# Substitutions in a minibinder against a colicin D immunity protein domain

The starting design is a 94-residue helical minibinder modelled against a colicin D immunity protein domain-containing protein from Pedobacter ginsengisoli.

Target sequence: MQMIKVLDKIHLQKYLHLLSLLCSAKIEVAEFEELFMQIKADDEYWRSGMFDQKIAEVLDALFLDIRDY

Starting design: SEEEELEEMEKEKKEVIKELDKQIKEIKKLLKETGDKKLKKFGEKYIKRVEEIKDILKEIEDVEEFEYYSNILSEILELAFLVIERIARRRLEQ

Backbone model:
């Protein structure tokens, strides 16, 4: 596994944690949206284009679909 | 050997795809039982996303690349499935 692919997994954890909070009802959809947008806006790894493009697209699409619910 | 790695990869592909098809079936069952248009639209988007991911995984020929994408995408989809299931069950209770 390449070093960059390991970094993708590390930097994904905060987004996976948001999904976990939502599915366990610790937050609601409105709070999920706010946290996602705030965390993503502060994410230098995503902003600099470091994520694998396919992974970033899937994550963004799923989170936006949940937001629009 | 390289041949053995490729055979194991194809076996793993079949197992991952089977699990994804199971998720699709479970979502479709929930959507048949609901009259909630928002939940139907959301579930249909999820199914479309899962189908696209299945296509990505089927076309990967490199063992290391398959392990990377299948590991990460499966984890994301597992959590997303639990989110959908929870939303649907809440609406049925109301």
């Amino acid at each position: 596994m390449q070093m960059i692919k390991v970094l993708d997994k590390i930097h994904l954890q905060k987004y996976l944690h948001l999904l976990s909070l939502l599915c366990s009802a610790k937050i609601e959809v409105a709070e999920f949206e706010e946290l996602f947008m705030q965390i993503k806006a502060d994410d230098e790894y995503w902003r600099s284009g470091m994520f694998d493009q396919k992974i970033a697209e899937v994550l963004d699409a799923l989170f936006l679909d949940i937001r629009d619910y | 050997s390289e041949e053995e790695e490729l055979e194991e990869m194809e076996k793993e592909k079949k197992e991952v795809i089977k699990e994804l098809d199971k998720q699709i079936k479970e979502i479709k069952k929930l959507l048949k039982e609901t009259g909630d248009k928002k939940l139907k639209k959301f579930g249909e988007k999820y199914i479309k996303r899962v189908e696209e991911i299945k296509d990505i995984l089927k076309e990967i020929e490199d063992v290391e690349e398959f392990e990377y994408y299948s590991n990460i995408l499966s984890e994301i989809l597992e959590l997303a499935f639990l989110v959908i299931e929870r939303i649907a069950r809440r609406r049925l209770e109301q």

The binder's second helix lies along the target from Val58 to Tyr69. Its third runs from target Lys5, Asp52 and Ile55, past Leu16 and Leu19, to Cys23 and Glu28. All structures and binding effects are computed predictions, not experimental measurements. Each design is built on and compared with the template, the best design so far.

## Y68L

Binder Tyr68 rests against target Lys5, Asp8, Asp52 and Ile55, hydrogen bonding to Asp8. With leucine here, the predicted hold on the target is essentially unchanged. Leu68 shifts to target Ile4, Lys5 and Val6, where nonpolar packing may offset the lost contacts.

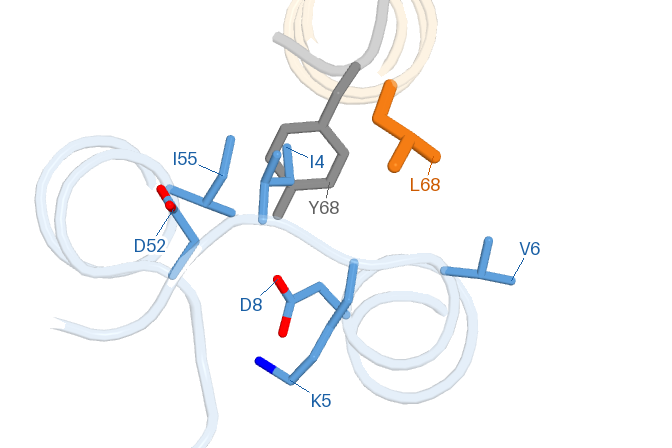
Y68L, with the old side chain gray, the new one orange, and target residues including Ile4, Lys5 and Asp8 blue. Each close-up shows one of several predicted models, with close polar atoms joined by dashes; a bond that most other predictions lack is treated as absent in the text.

## Y68R

Arginine replaces the same tyrosine. The modelled grip is far looser than before. No reliable pose emerges, suggesting that a flexible, charged chain cannot replace the ring despite the nearby aspartates.

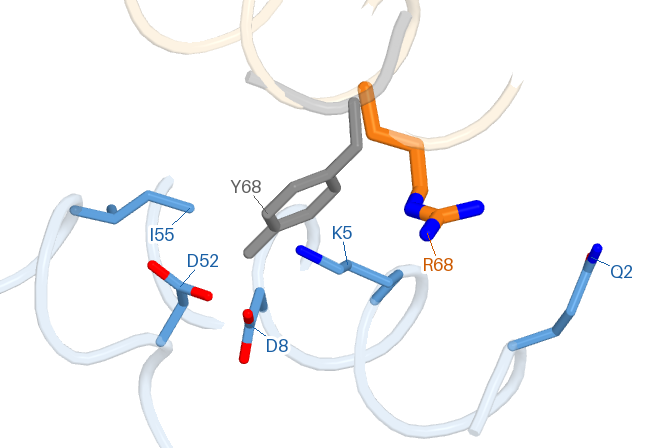
Y68R with target Lys5, Asp8, Asp52 and Ile55.

## K38A and Y69M

Binder Lys38 touches target Tyr69 and hydrogen bonds to its backbone. The binder's own Tyr69 meets target Asp52, Lys54 and Ile55, hydrogen bonding to Asp52. The predicted verdict is an impaired binder. Ala38 hardly reaches the target, and Met69 retains only packing against Asp52 and Ile55. The lost hydrogen bonds may matter, but neither substitution is isolated.

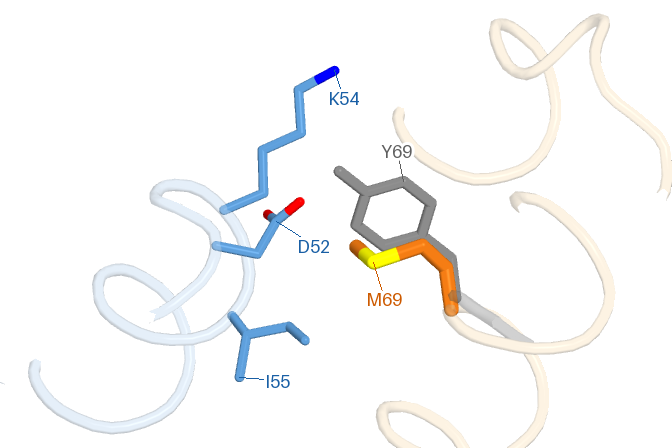
Y69M with target Asp52, Lys54 and Ile55.

## E75Y and L79I

Binder Glu75 and Leu79 both touch target Leu16, and Leu79 also reaches Leu19. Against the template, this design likely loses heavily on binding. Its placement is uncertain; either the bulky ring or the β-branched isoleucine could disturb the fit.

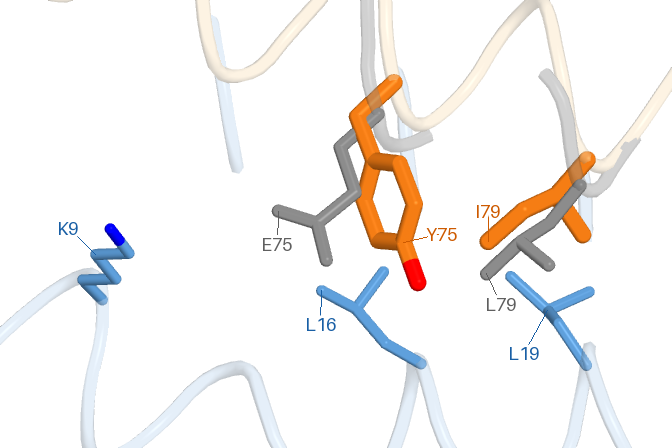
E75Y and L79I with target Lys9, Leu16 and Leu19.

## F42L

Binder Phe42 sits against target Asp65, Ile66 and Tyr69. With leucine substituted, the target is expected to find a tighter partner. Leu42 keeps all three contacts, and binder Asp36 gains a hydrogen bond to target Tyr69. The smaller side chain may let the helix settle more comfortably. This design becomes the template.

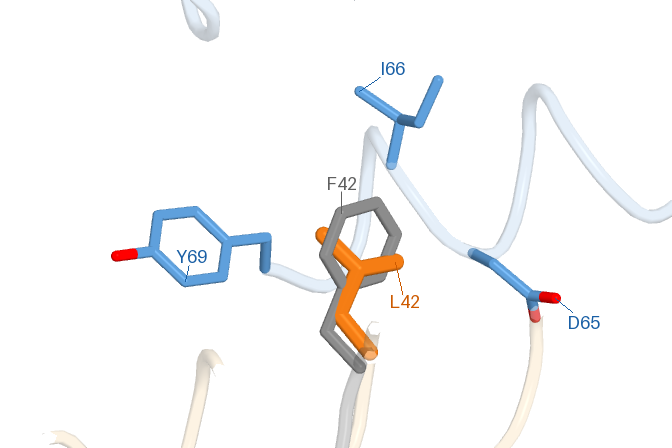
F42L with target Asp65, Ile66 and Tyr69.

## I87F

Binder Ile87 touches only target Tyr69. In the I87F design, the computed hold is stronger. Phe87 keeps that contact and reaches target Leu22 and Val29, probably filling a hydrophobic patch that isoleucine leaves open. The substitution is carried forward.

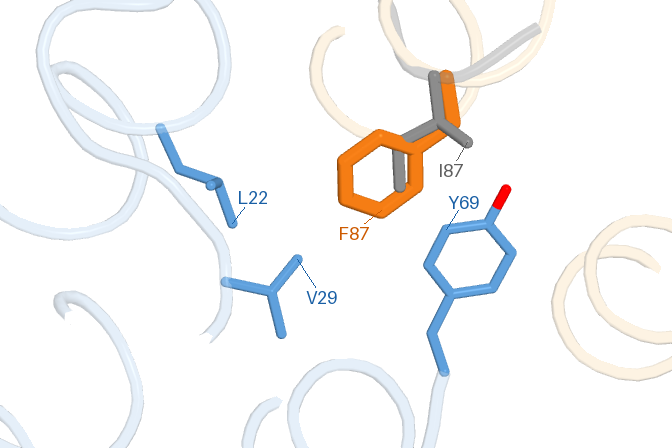
I87F with target Leu22, Val29 and Tyr69.

## Y68F

Phenylalanine removes the hydroxyl through which binder Tyr68 bonds to target Asp8. The predicted grip is about as tight as before. The ring keeps its packing partners, so the hydrogen bond appears dispensable. The template retains tyrosine.

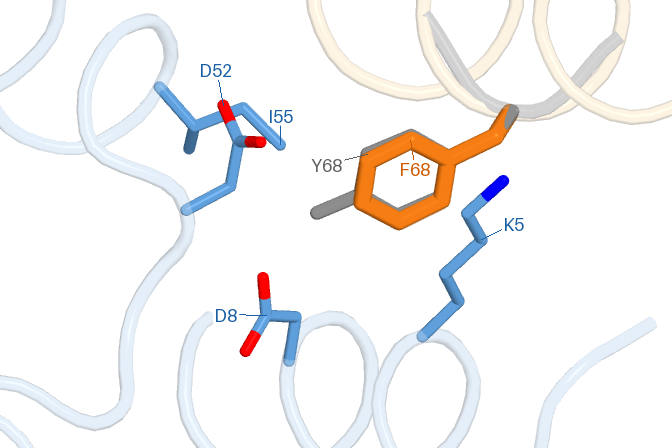
Y68F with target Lys5, Asp8, Asp52 and Ile55.

## K38L and I72Y

Binder Lys38 leans on target Tyr69, while Ile72 nestles among target Lys9, Leu12 and Ile55. The computed verdict is a severely impaired binder. No dependable pose is found. Tyrosine may overcrowd the site at 72, though Leu38 could also contribute.

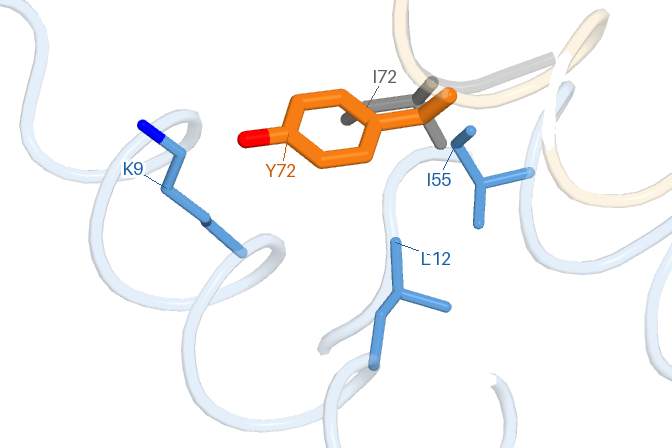
I72Y with target Lys9, Leu12 and Ile55.

## L39K and L77R

Binder Leu39 contacts target Tyr69, and Leu77 just grazes target Leu62. Against the template, this pair likely loses by a wide margin. The complex cannot be modelled with confidence. Charges replacing leucines could disrupt the interface or the binder's own packing.

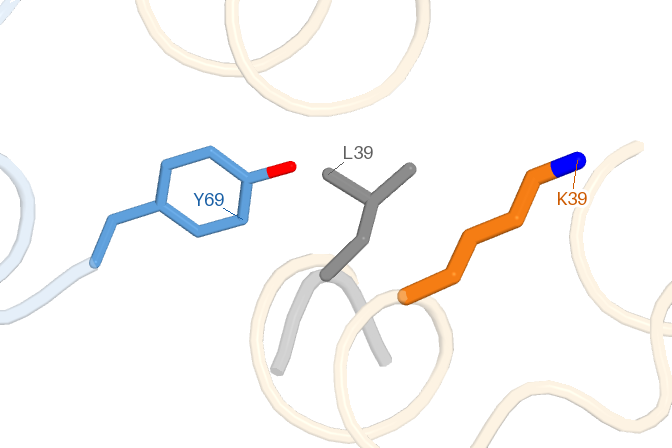
L39K laid onto the earlier design's pose, beside target Tyr69.

## R86E

Binder Arg86 forms a salt bridge with target Glu28, hydrogen bonds to the backbone of Leu22 and Ile27, and touches Cys23 and Ala25. With its charge reversed, the target is expected to find a roughly unchanged partner. Glu86 keeps only Cys23, while binder Val83 gains target Leu19. The polar network may be worth little because it competes with water. Arginine stays.

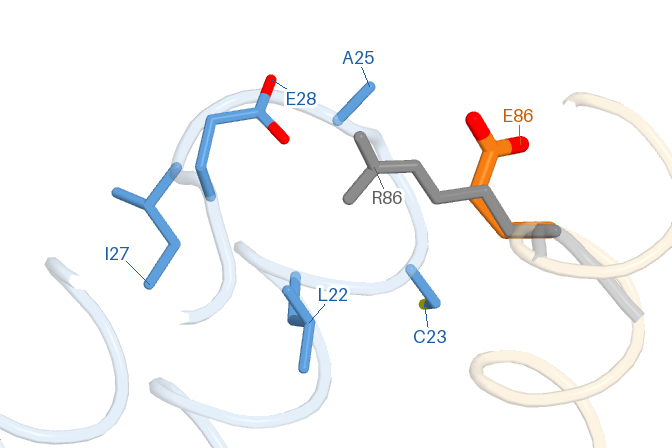
R86E with target Leu22, Cys23, Ala25, Ile27 and Glu28.

## I72L

Leucine replaces binder Ile72, which touches target Lys9, Leu12 and Ile55. The modelled hold is about the same. Leu72 misses Leu12 but keeps the others, consistent with a site that accepts either isomer. The template is unchanged.

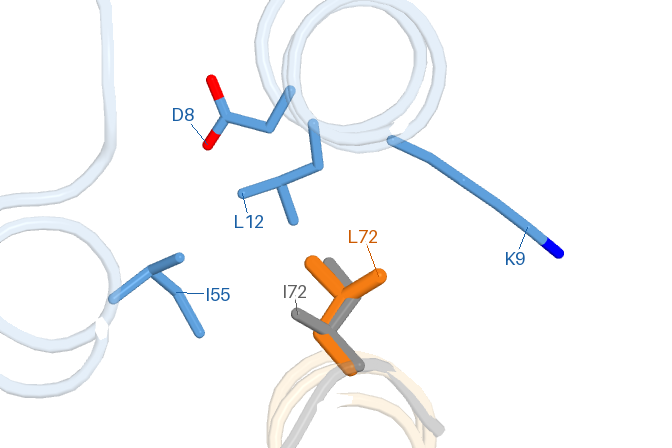
I72L with target Asp8, Lys9, Leu12 and Ile55.

## K38G and I72L

The same substitution at 72 is paired with glycine at binder Lys38, which contacts target Tyr69. The predicted grip is tighter than before. Gly38 scarcely meets the target, Leu72 again touches Lys9 and Ile55, binder Ile76 gains target Leu12, and binder Asp36 loses its hydrogen bond. Since I72L alone ties, the gain seems to need Gly38, alone or in combination, though the contacts do not show why. Both enter the template.

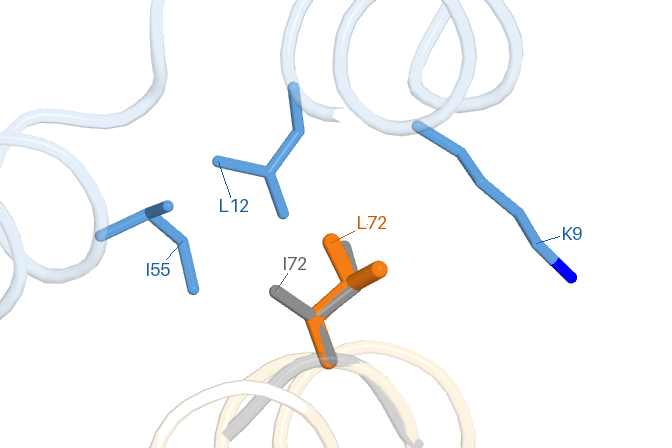
I72L with target Lys9, Leu12 and Ile55.

## L79K

Binder Leu79 now lies across target Leu16, Leu19 and Ser20. The predicted verdict on lysine is an equivalent binder. Lys79 gives up Leu16 but packs against Leu19 and hydrogen bonds to Ser20, perhaps an even trade. Leucine is retained.

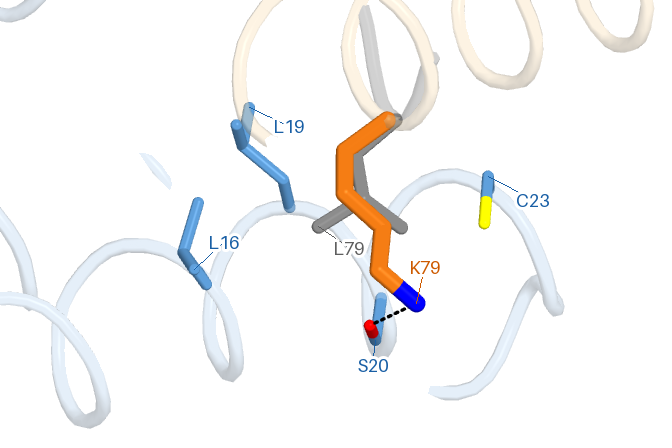
L79K with target Leu16, Leu19, Ser20 and Cys23.

## Y68R and E75D

Binder Tyr68 still covers target Lys5, Asp8, Asp52 and Ile55, and Glu75 touches target Leu16. Against the template, this design likely loses on binding. Arg68 contacts only target Ile4, and the shorter Asp75 barely reaches Leu16. The loss fits the earlier arginine result, although Asp75 may share responsibility.

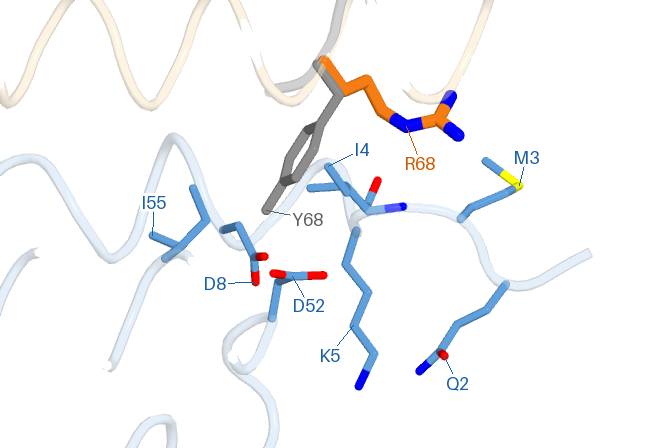
Y68R with target Ile4, Lys5, Asp8, Asp52 and Ile55.

## Y68N

Asparagine replaces binder Tyr68 at that same site. The target is expected to find a much looser partner. Asn68 makes no persistent contact, and binder Ile53 and Ile76 lose target Val58 and Leu12, respectively. A small polar residue apparently cannot anchor this end of the interface.

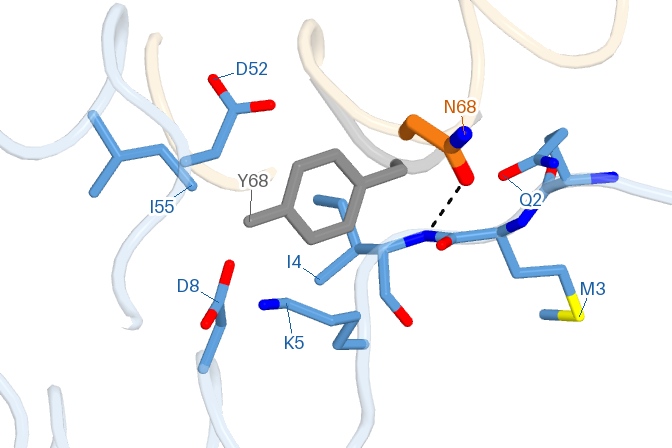
Y68N with target Lys5, Asp8, Asp52 and Ile55.

## L42A

Alanine replaces binder Leu42, which meets target Asp65, Ile66 and Tyr69. The computed hold is far weaker. No trustworthy pose results. Although leucine improves on phenylalanine, a methyl group is probably too small to fill the site.

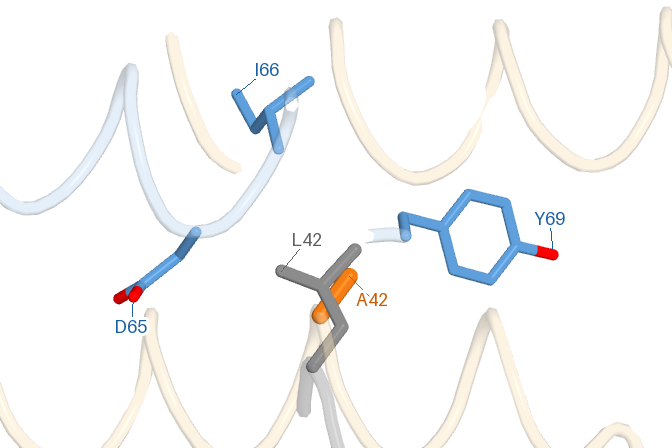
L42A laid onto the earlier design's pose, with target Asp65, Ile66 and Tyr69.

## Y46H and Y68F

Binder Tyr46 only brushes target Leu62, while Tyr68 packs at its usual site and bonds to target Asp8. The predicted grip is tighter than before. His46 has no lasting target contact, Phe68 preserves the ring's packing, and binder Leu72 gains target Leu12. Y68F tied on an earlier template, hinting at a role for His46, but the two are not separated here. Both are kept.

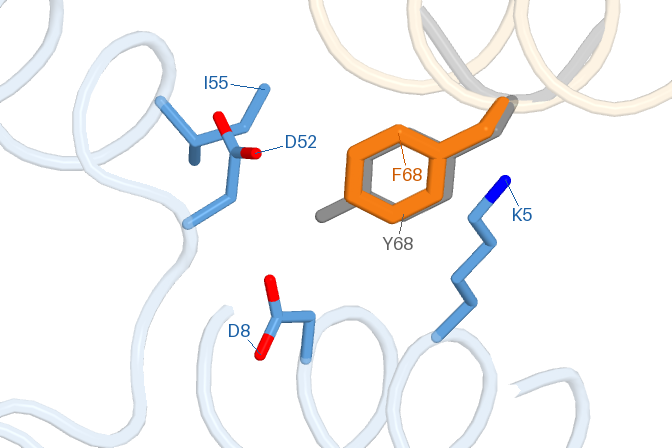
Y68F with target Lys5, Asp8, Asp52 and Ile55.

## What the predictions favor

The best design carries K38G, F42L, Y46H, Y68F, I72L and I87F. It is predicted to bind far better than the start, with a confidently modelled interface.

Final design: SEEEELEEMEKEKKEVIKELDKQIKEIKKLLKETGDKGLKKLGEKHIKRVEEIKDILKEIEDVEEFEFYSNLLSEILELAFLVIERFARRRLEQ

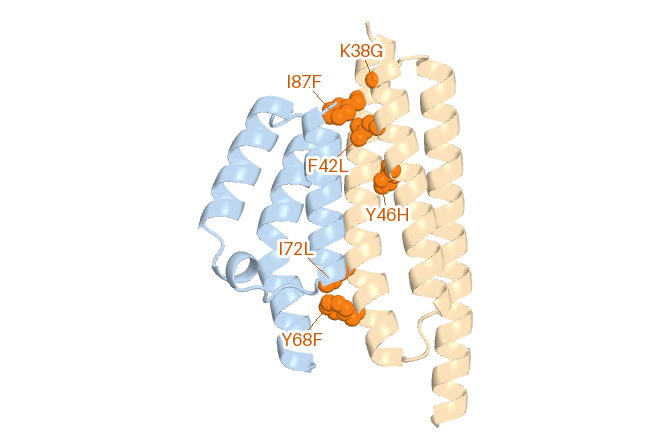
The final complex, with the target pale blue, the binder pale orange and side chains that differ from the start as orange spheres.

The predictions favor well-sized hydrophobic side chains at both ends of the interface. Near target Tyr69, these are leucine at binder position 42 and phenylalanine at 87, which also reaches target Leu22 and Val29. Near target Lys5 and Ile55, position 68 needs nonpolar bulk, whether tyrosine, phenylalanine or leucine, and 72 accepts isoleucine or leucine.

Binder Tyr69 against target Asp52, and the salt bridges from binder Arg49 to target Asp65 and binder Arg90 to target Glu28, persist, though none is tested alone. Positions 79 and 86 tolerate lysine and glutamate, respectively. Gly38 and His46 belong to favored pairs despite making little or no target contact.

The predictions argue against alanine at 42 and arginine or asparagine at 68. They also disfavor the pairs K38A with Y69M, E75Y with L79I, K38L with I72Y, and L39K with L77R, whose individual effects remain unresolved.